Substitutions in a minibinder against a DUF4404 protein

The target was a DUF4404 domain-containing protein from Verrucomicrobiota.

Target sequence: MIEDRIQQIEARLKESARIPGPAREELLSLLAALKAEVGTLDRKHEEDARSIAGFVDASAHEATRAEKQPKLAEAALNGLTASVESFEASHPKLAEVVNQIAVRLSNMGL

Starting binder: SEEEIKREEIEMLEELLEIEKKASKKIIRLMKENGYSPEDVKRVERMMQIEIVLLKLEILVLDDEVDEIEEEEEEEQ

All structures and binding changes described here were computational predictions, not observations.

The first mutant had tryptophan in place of the binder's Leu30, which lay against the target's Ala63 and Leu77, and glutamine in place of Arg43, Glu51 and Glu71, which formed salt bridges with target Glu88, Arg5 and Arg18. As for this set, predicted binding ended up far worse. No reliable complex emerged, so crowding and lost charge pairs could not be told apart.

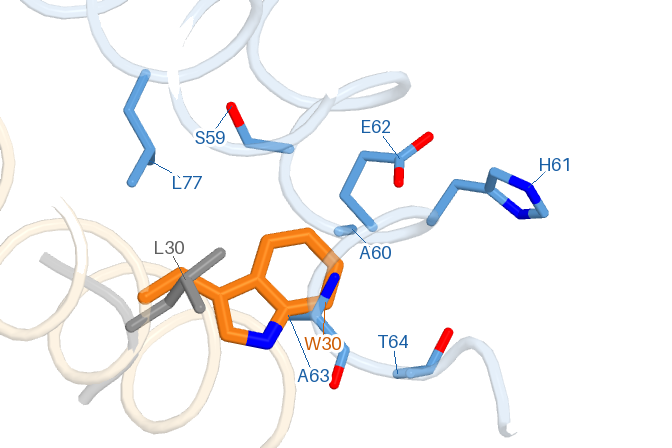
Tryptophan in place of Leu30, overlaid on the starting pose near target Ala63 and Leu77, with the old side chain gray, the new orange and the target blue. Only one of the repeated predictions is pictured each time, with dashes for its possible hydrogen bonds; the discussion ignores those that don't recur across predictions.

The starting design remained the template, the best so far. Valine went in place of Tyr36, which touched target Leu77 and Thr81 and hydrogen-bonded to Glu74 and Asn78, and leucine in place of Val61, beside target Arg12 and Leu13. The change greatly hurt predicted binding. The pose was uncertain, but valine could not have supplied tyrosine's hydrogen bonds.

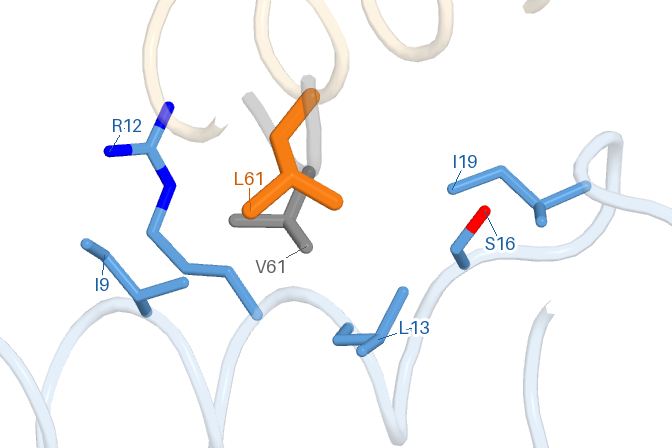
Leucine in place of Val61, near target Arg12 and Leu13.

Next came valine in place of Ile27, which touched target Val56, Ser59 and Ala60, and alanine in place of Glu71, the partner of target Arg18. With these, predicted binding came out about equal to the template's. The Val56 contact and the salt bridge both disappeared, suggesting neither was essential.

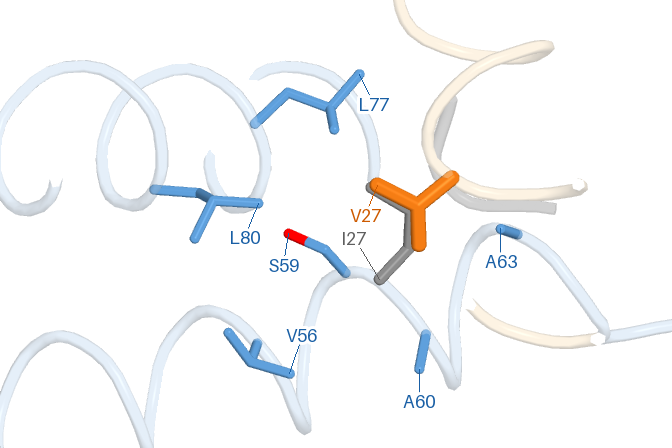
Valine in place of Ile27, near target Val56, Ser59 and Ala60.

Asparagine went in place of both Leu57, which met target Ile9, Ile101 and Leu105, and Leu60, which met Ile19, Met108 and Leu110. Here the binder was predicted to end up binding far worse. No dependable pose was found; burying polar amides among hydrophobic side chains was probably costly.

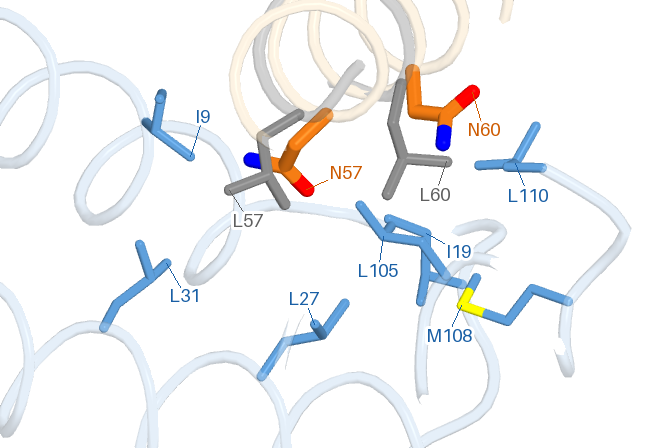
Asparagines in place of Leu57 and Leu60, overlaid on the template pose near target Ile9, Ile19 and Leu105.

Another mutant had serine in place of Leu30 and Asp64, lysine in place of Asp40, and glutamine in place of Glu68. Besides Leu30's packing, this involved Asp40's proximity to target Glu85 and the other acids' hydrogen bonds to the target's Ser16–Arg18 loop. The change was neutral for predicted binding. Lys40 paired with Glu85 and Ser64 bonded to Ser16, perhaps offsetting the faint contacts of Ser30 and Gln68.

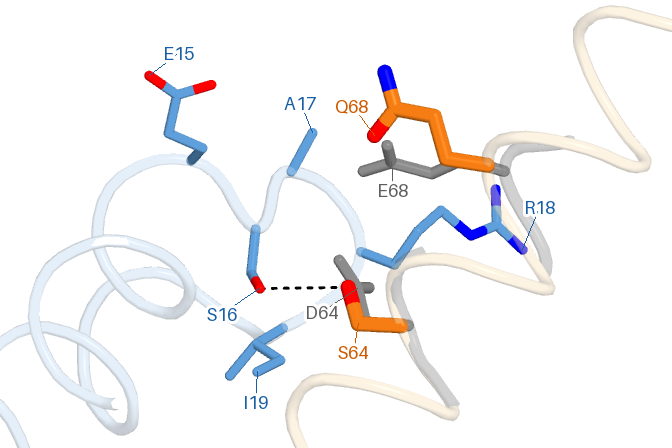
Serine in place of Asp64 and glutamine in place of Glu68, near target Ser16, Ala17 and Arg18.

Methionine went in place of Arg46, valine in place of Leu55, tyrosine in place of Glu58, and asparagine in place of Leu60. Arg46 and Glu58 had paired with target Glu88 and Arg5, Leu55 grazed Arg5, and Leu60 met hydrophobic residues. With these, computed binding came out far weaker. There was no trustworthy pose, though a polar residue at 60 was again a suspect.

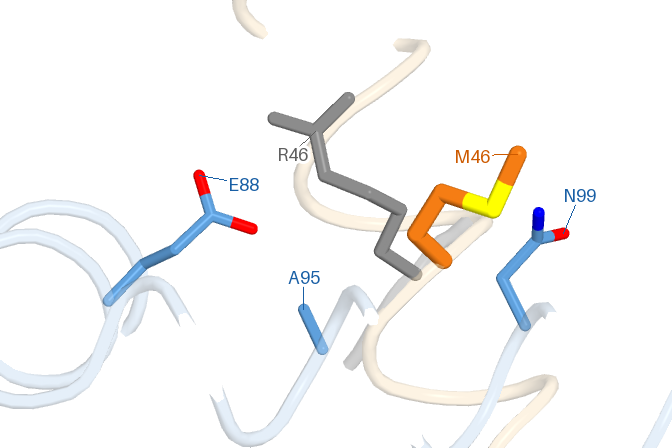
Methionine in place of Arg46, overlaid on the template pose near target Glu88 and Ala95.

Then came tyrosine in place of Ile50, which touched target Leu94 and Val98, arginine in place of Glu51, aspartate in place of Leu60, and serine in place of Glu65, the partner of target Arg12. As for these, modelled binding ended up much worse. Asp60 retained only target Leu110, and the salt bridges from 51 and 65 vanished, all plausible costs.

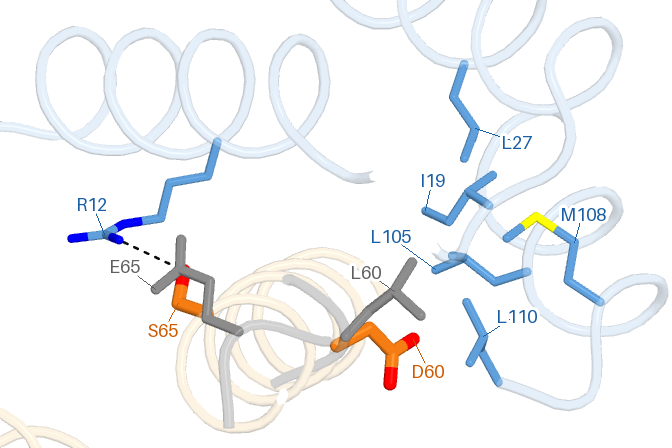
Aspartate in place of Leu60 and serine in place of Glu65, near target Arg12, Ile19 and Leu110.

Tyrosine went in place of Ile27, serine in place of Lys56, aspartate in place of Leu62, and asparagine in place of Asp67. Lys56 had held target Leu105 and Leu110, Leu62 brushed Arg12, and Asp67 paired with Arg18. The change severely hurt predicted binding. Tyr27 shifted toward target Leu77 and Leu80, Ser56 scarcely reached its partners, and Asn67 lost the salt bridge. Asp62's new pairing with Arg12 apparently could not compensate.

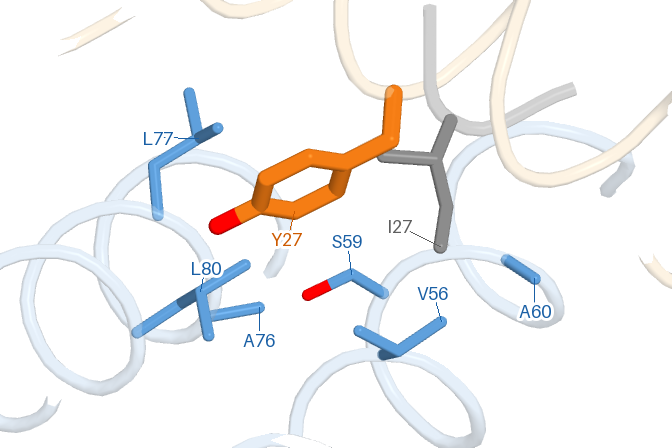
Tyrosine in place of Ile27, near target Ser59, Leu77 and Leu80.

The next mutant had isoleucine in place of Leu54, against target Ile2 and Arg5, and tyrosine in place of Leu57. With this pair, predicted binding roughly matched the template's. Ile54 kept its partners, while Tyr57 reached target Leu27 and Leu31 and bonded to Leu27's backbone. The site evidently had room for a ring.

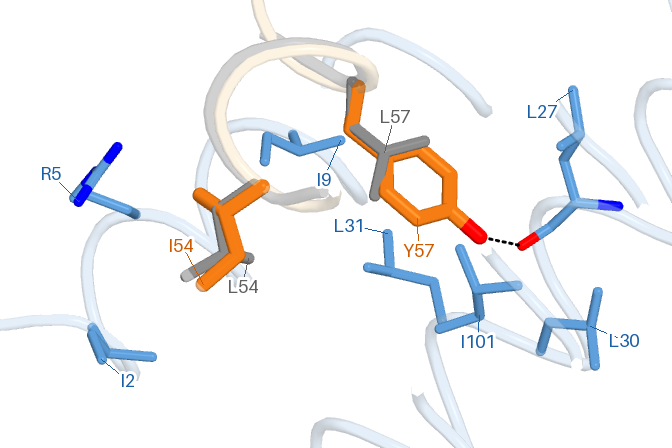
Isoleucine in place of Leu54 and tyrosine in place of Leu57, near target Ile2, Leu27 and Leu31.

Leucine went in place of Ala23 and Gln49, threonine in place of Arg46, and phenylalanine in place of Ile50. Ala23 had grazed target Ala60, Gln49 touched Val98 and Ala102, Arg46 paired with Glu88, and Ile50 met Leu94 and Val98. The binder was predicted to end up binding better, and this mutant became the template. Phe50 additionally reached target Ile2, Leu34 and Val38, Leu23 settled against Ala60, and Leu49 kept glutamine's partners. Fuller hydrophobic packing probably outweighed the lost salt bridge, although no substitution was isolated.

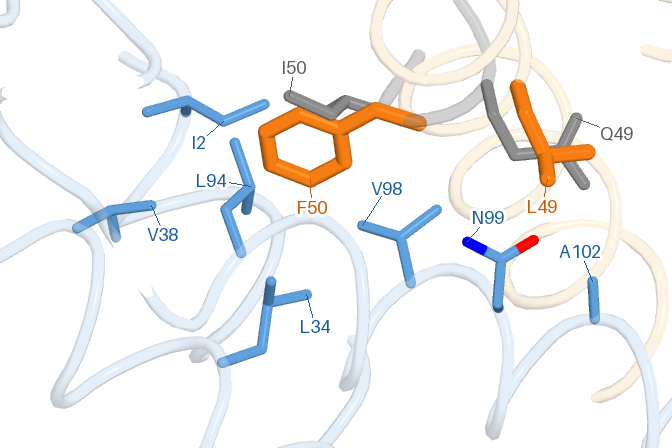
Phenylalanine in place of Ile50 and leucine in place of Gln49, near target Leu34, Val38 and Val98.

This template received histidine in place of Tyr36, serine in place of Asp40, lysine in place of Thr46, and leucine in place of Val61. The old residues touched target Asn78, Thr81, Ala95 and Leu13, respectively. The change hurt predicted binding. His36 kept only target Leu77, and Ser40 and Lys46 made marginal contact, losses that probably exceeded Leu61's gain of Ile9.

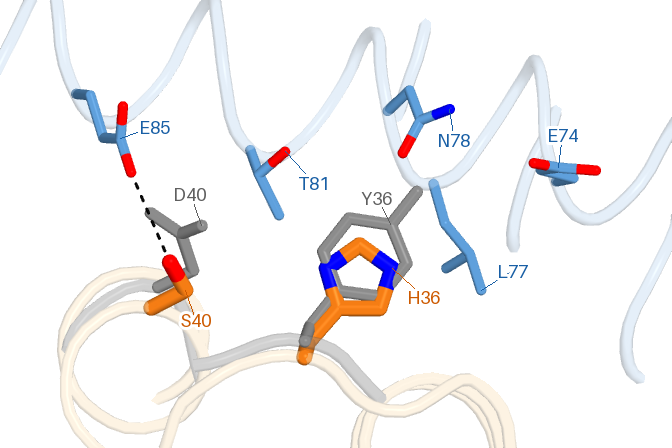
Histidine in place of Tyr36 and serine in place of Asp40, near target Leu77, Asn78 and Thr81.

Serine went in place of Lys26, isoleucine in place of Leu49, methionine in place of Leu57, and tyrosine in place of Asp64. Lys26 had skimmed target Thr64, the leucines occupied hydrophobic sites, and Asp64 bonded to the backbone of target Ala17 and Arg18. With these, predicted binding came out weaker. Met57 stayed well packed, but Ile49 lost target Ala102 and Tyr64 lost the hydrogen bonds, either a possible cause.

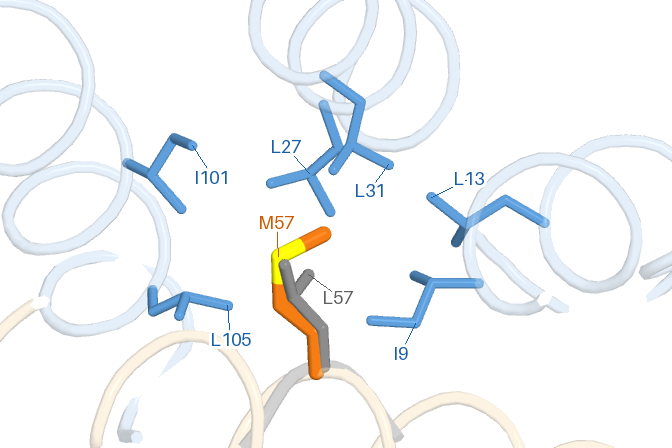
Methionine in place of Leu57, near target Ile9, Leu31 and Leu105.

Arginine went in place of Asp63, which had no steady partner, and serine in place of the loop-binding Asp64. As for this pair, predicted binding ended up better, and the mutant became the template. Ser64 bonded to target Ser16 and touched Ile19, while Arg63 only brushed Leu110. These contacts did not clearly explain the gain, and Ser64 had also appeared in a neutral mutant.

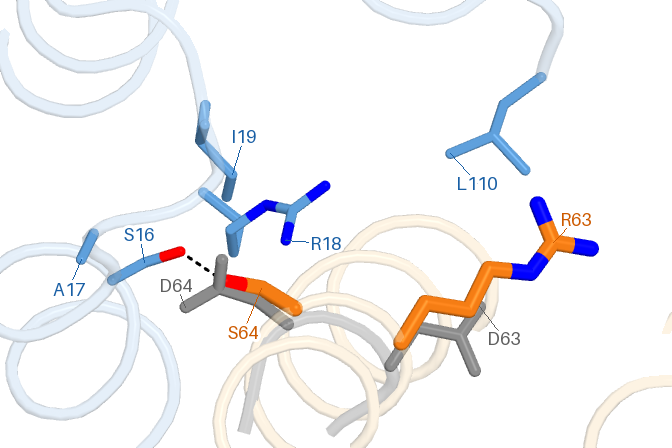
Arginine in place of Asp63 and serine in place of Asp64, near target Ser16, Ile19 and Leu110.

Next were leucine in place of Asp40, tryptophan in place of Phe50, glutamate in place of Leu62, and methionine in place of Arg63. The old residues lay by target Thr81, the Leu34–Val98 pocket, Arg12 and Leu110, respectively. The change sharply hurt predicted binding. Trp50 kept phenylalanine's partners and Glu62 gained a salt bridge, so the contacts offered little explanation; tryptophan may have been too bulky.

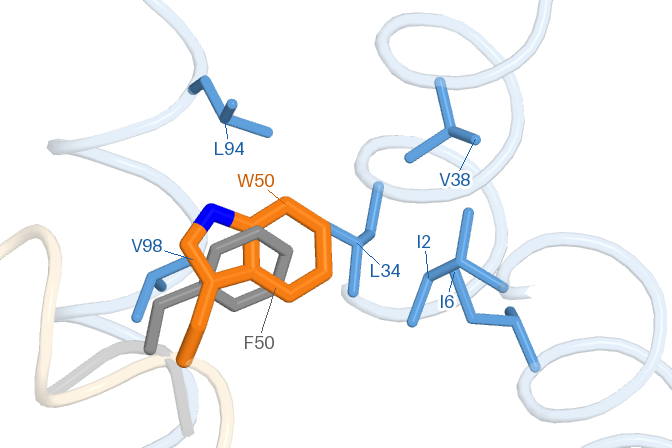
Tryptophan in place of Phe50, near target Leu34, Val38 and Val98.

Histidine went in place of the hydrogen-bonding Tyr36, tyrosine in place of the pocket-filling Phe50, phenylalanine in place of Leu57, and aspartate in place of Glu65, which paired with target Arg12. With these, computed binding came out far weaker. Phe57 packed well and Asp65 kept the pairing, but His36 lost the hydrogen bonds and Tyr50 lost target Ile2, Val38 and Leu94. Its hydroxyl probably suited that nonpolar pocket poorly.

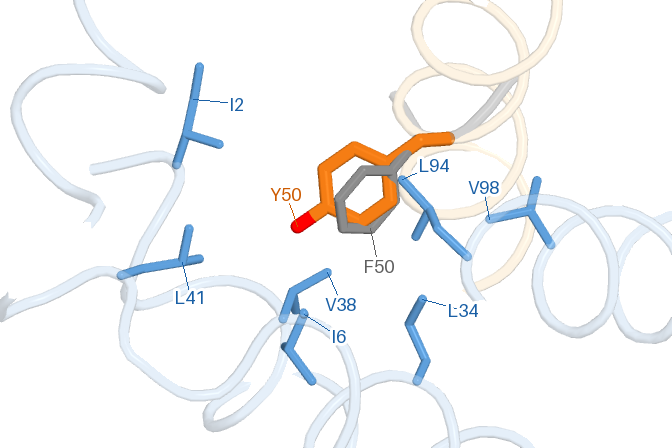
Tyrosine in place of Phe50, near target Leu34, Val38 and Val98.

Serine went in place of Thr46, which touched target Glu88 and Ala95, and phenylalanine in place of Leu62, beside Arg12. The binder was predicted to end up binding worse. Phe62 gained no partner, and Ser46 barely reached Ala95, suggesting that threonine's methyl group had been useful.

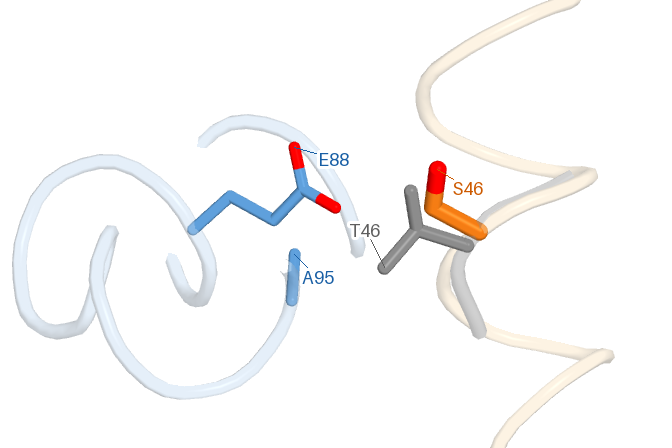
Serine in place of Thr46, near target Glu88 and Ala95.

Another mutant had serine in place of Phe50, glutamate in place of Val53, phenylalanine in place of Leu57, and glycine in place of Ser64. Val53 had touched target Ile101 and Ala102, between the hydrophobic sites of Phe50 and Leu57, and Ser64 bonded to Ser16. The change greatly hurt predicted binding. No credible pose remained; an emptied pocket and a buried charge were likely reasons.

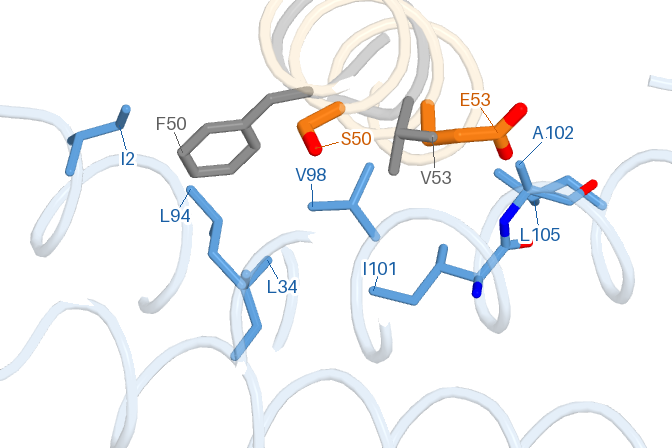
Serine in place of Phe50 and glutamate in place of Val53, overlaid on the template pose near target Leu34, Val98 and Ile101.

The best design carried Leu23, Thr46, Leu49, Phe50, Arg63 and Ser64, and was predicted to bind far better than the start.

Final binder: SEEEIKREEIEMLEELLEIEKKLSKKIIRLMKENGYSPEDVKRVETMMLFEIVLLKLEILVLRSEVDEIEEEEEEEQ

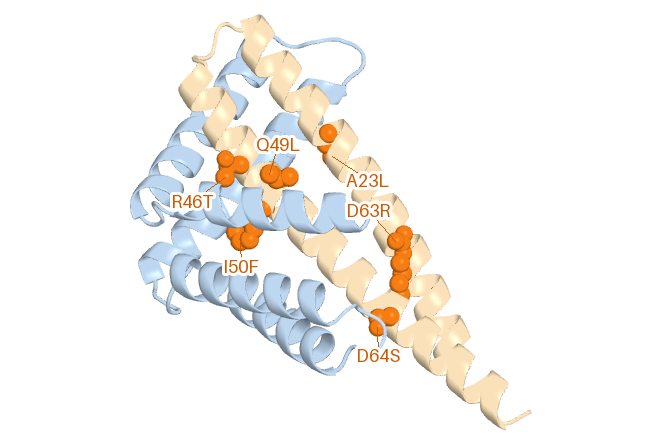
The whole final complex, with the target pale blue, the binder pale orange and the changed side chains as orange spheres.

The predictions favored a hydrophobic face on the binder's second helix: phenylalanine at 50, leucine at 49 and 60, valine at 53, and leucine or tyrosine at 57. Around it they favored Tyr36 bonding to target Asn78, leucine at 23, threonine at 46, serine at 64 alongside Arg63, and acids at 51, 58 and 65 facing target Arg5 and Arg12. The salt bridge from binder Glu71 appeared dispensable. They argued against polar residues at 53 or 60, asparagine at 57, replacing Tyr36, and serine, tyrosine or tryptophan at 50, although each was tried only together with other substitutions.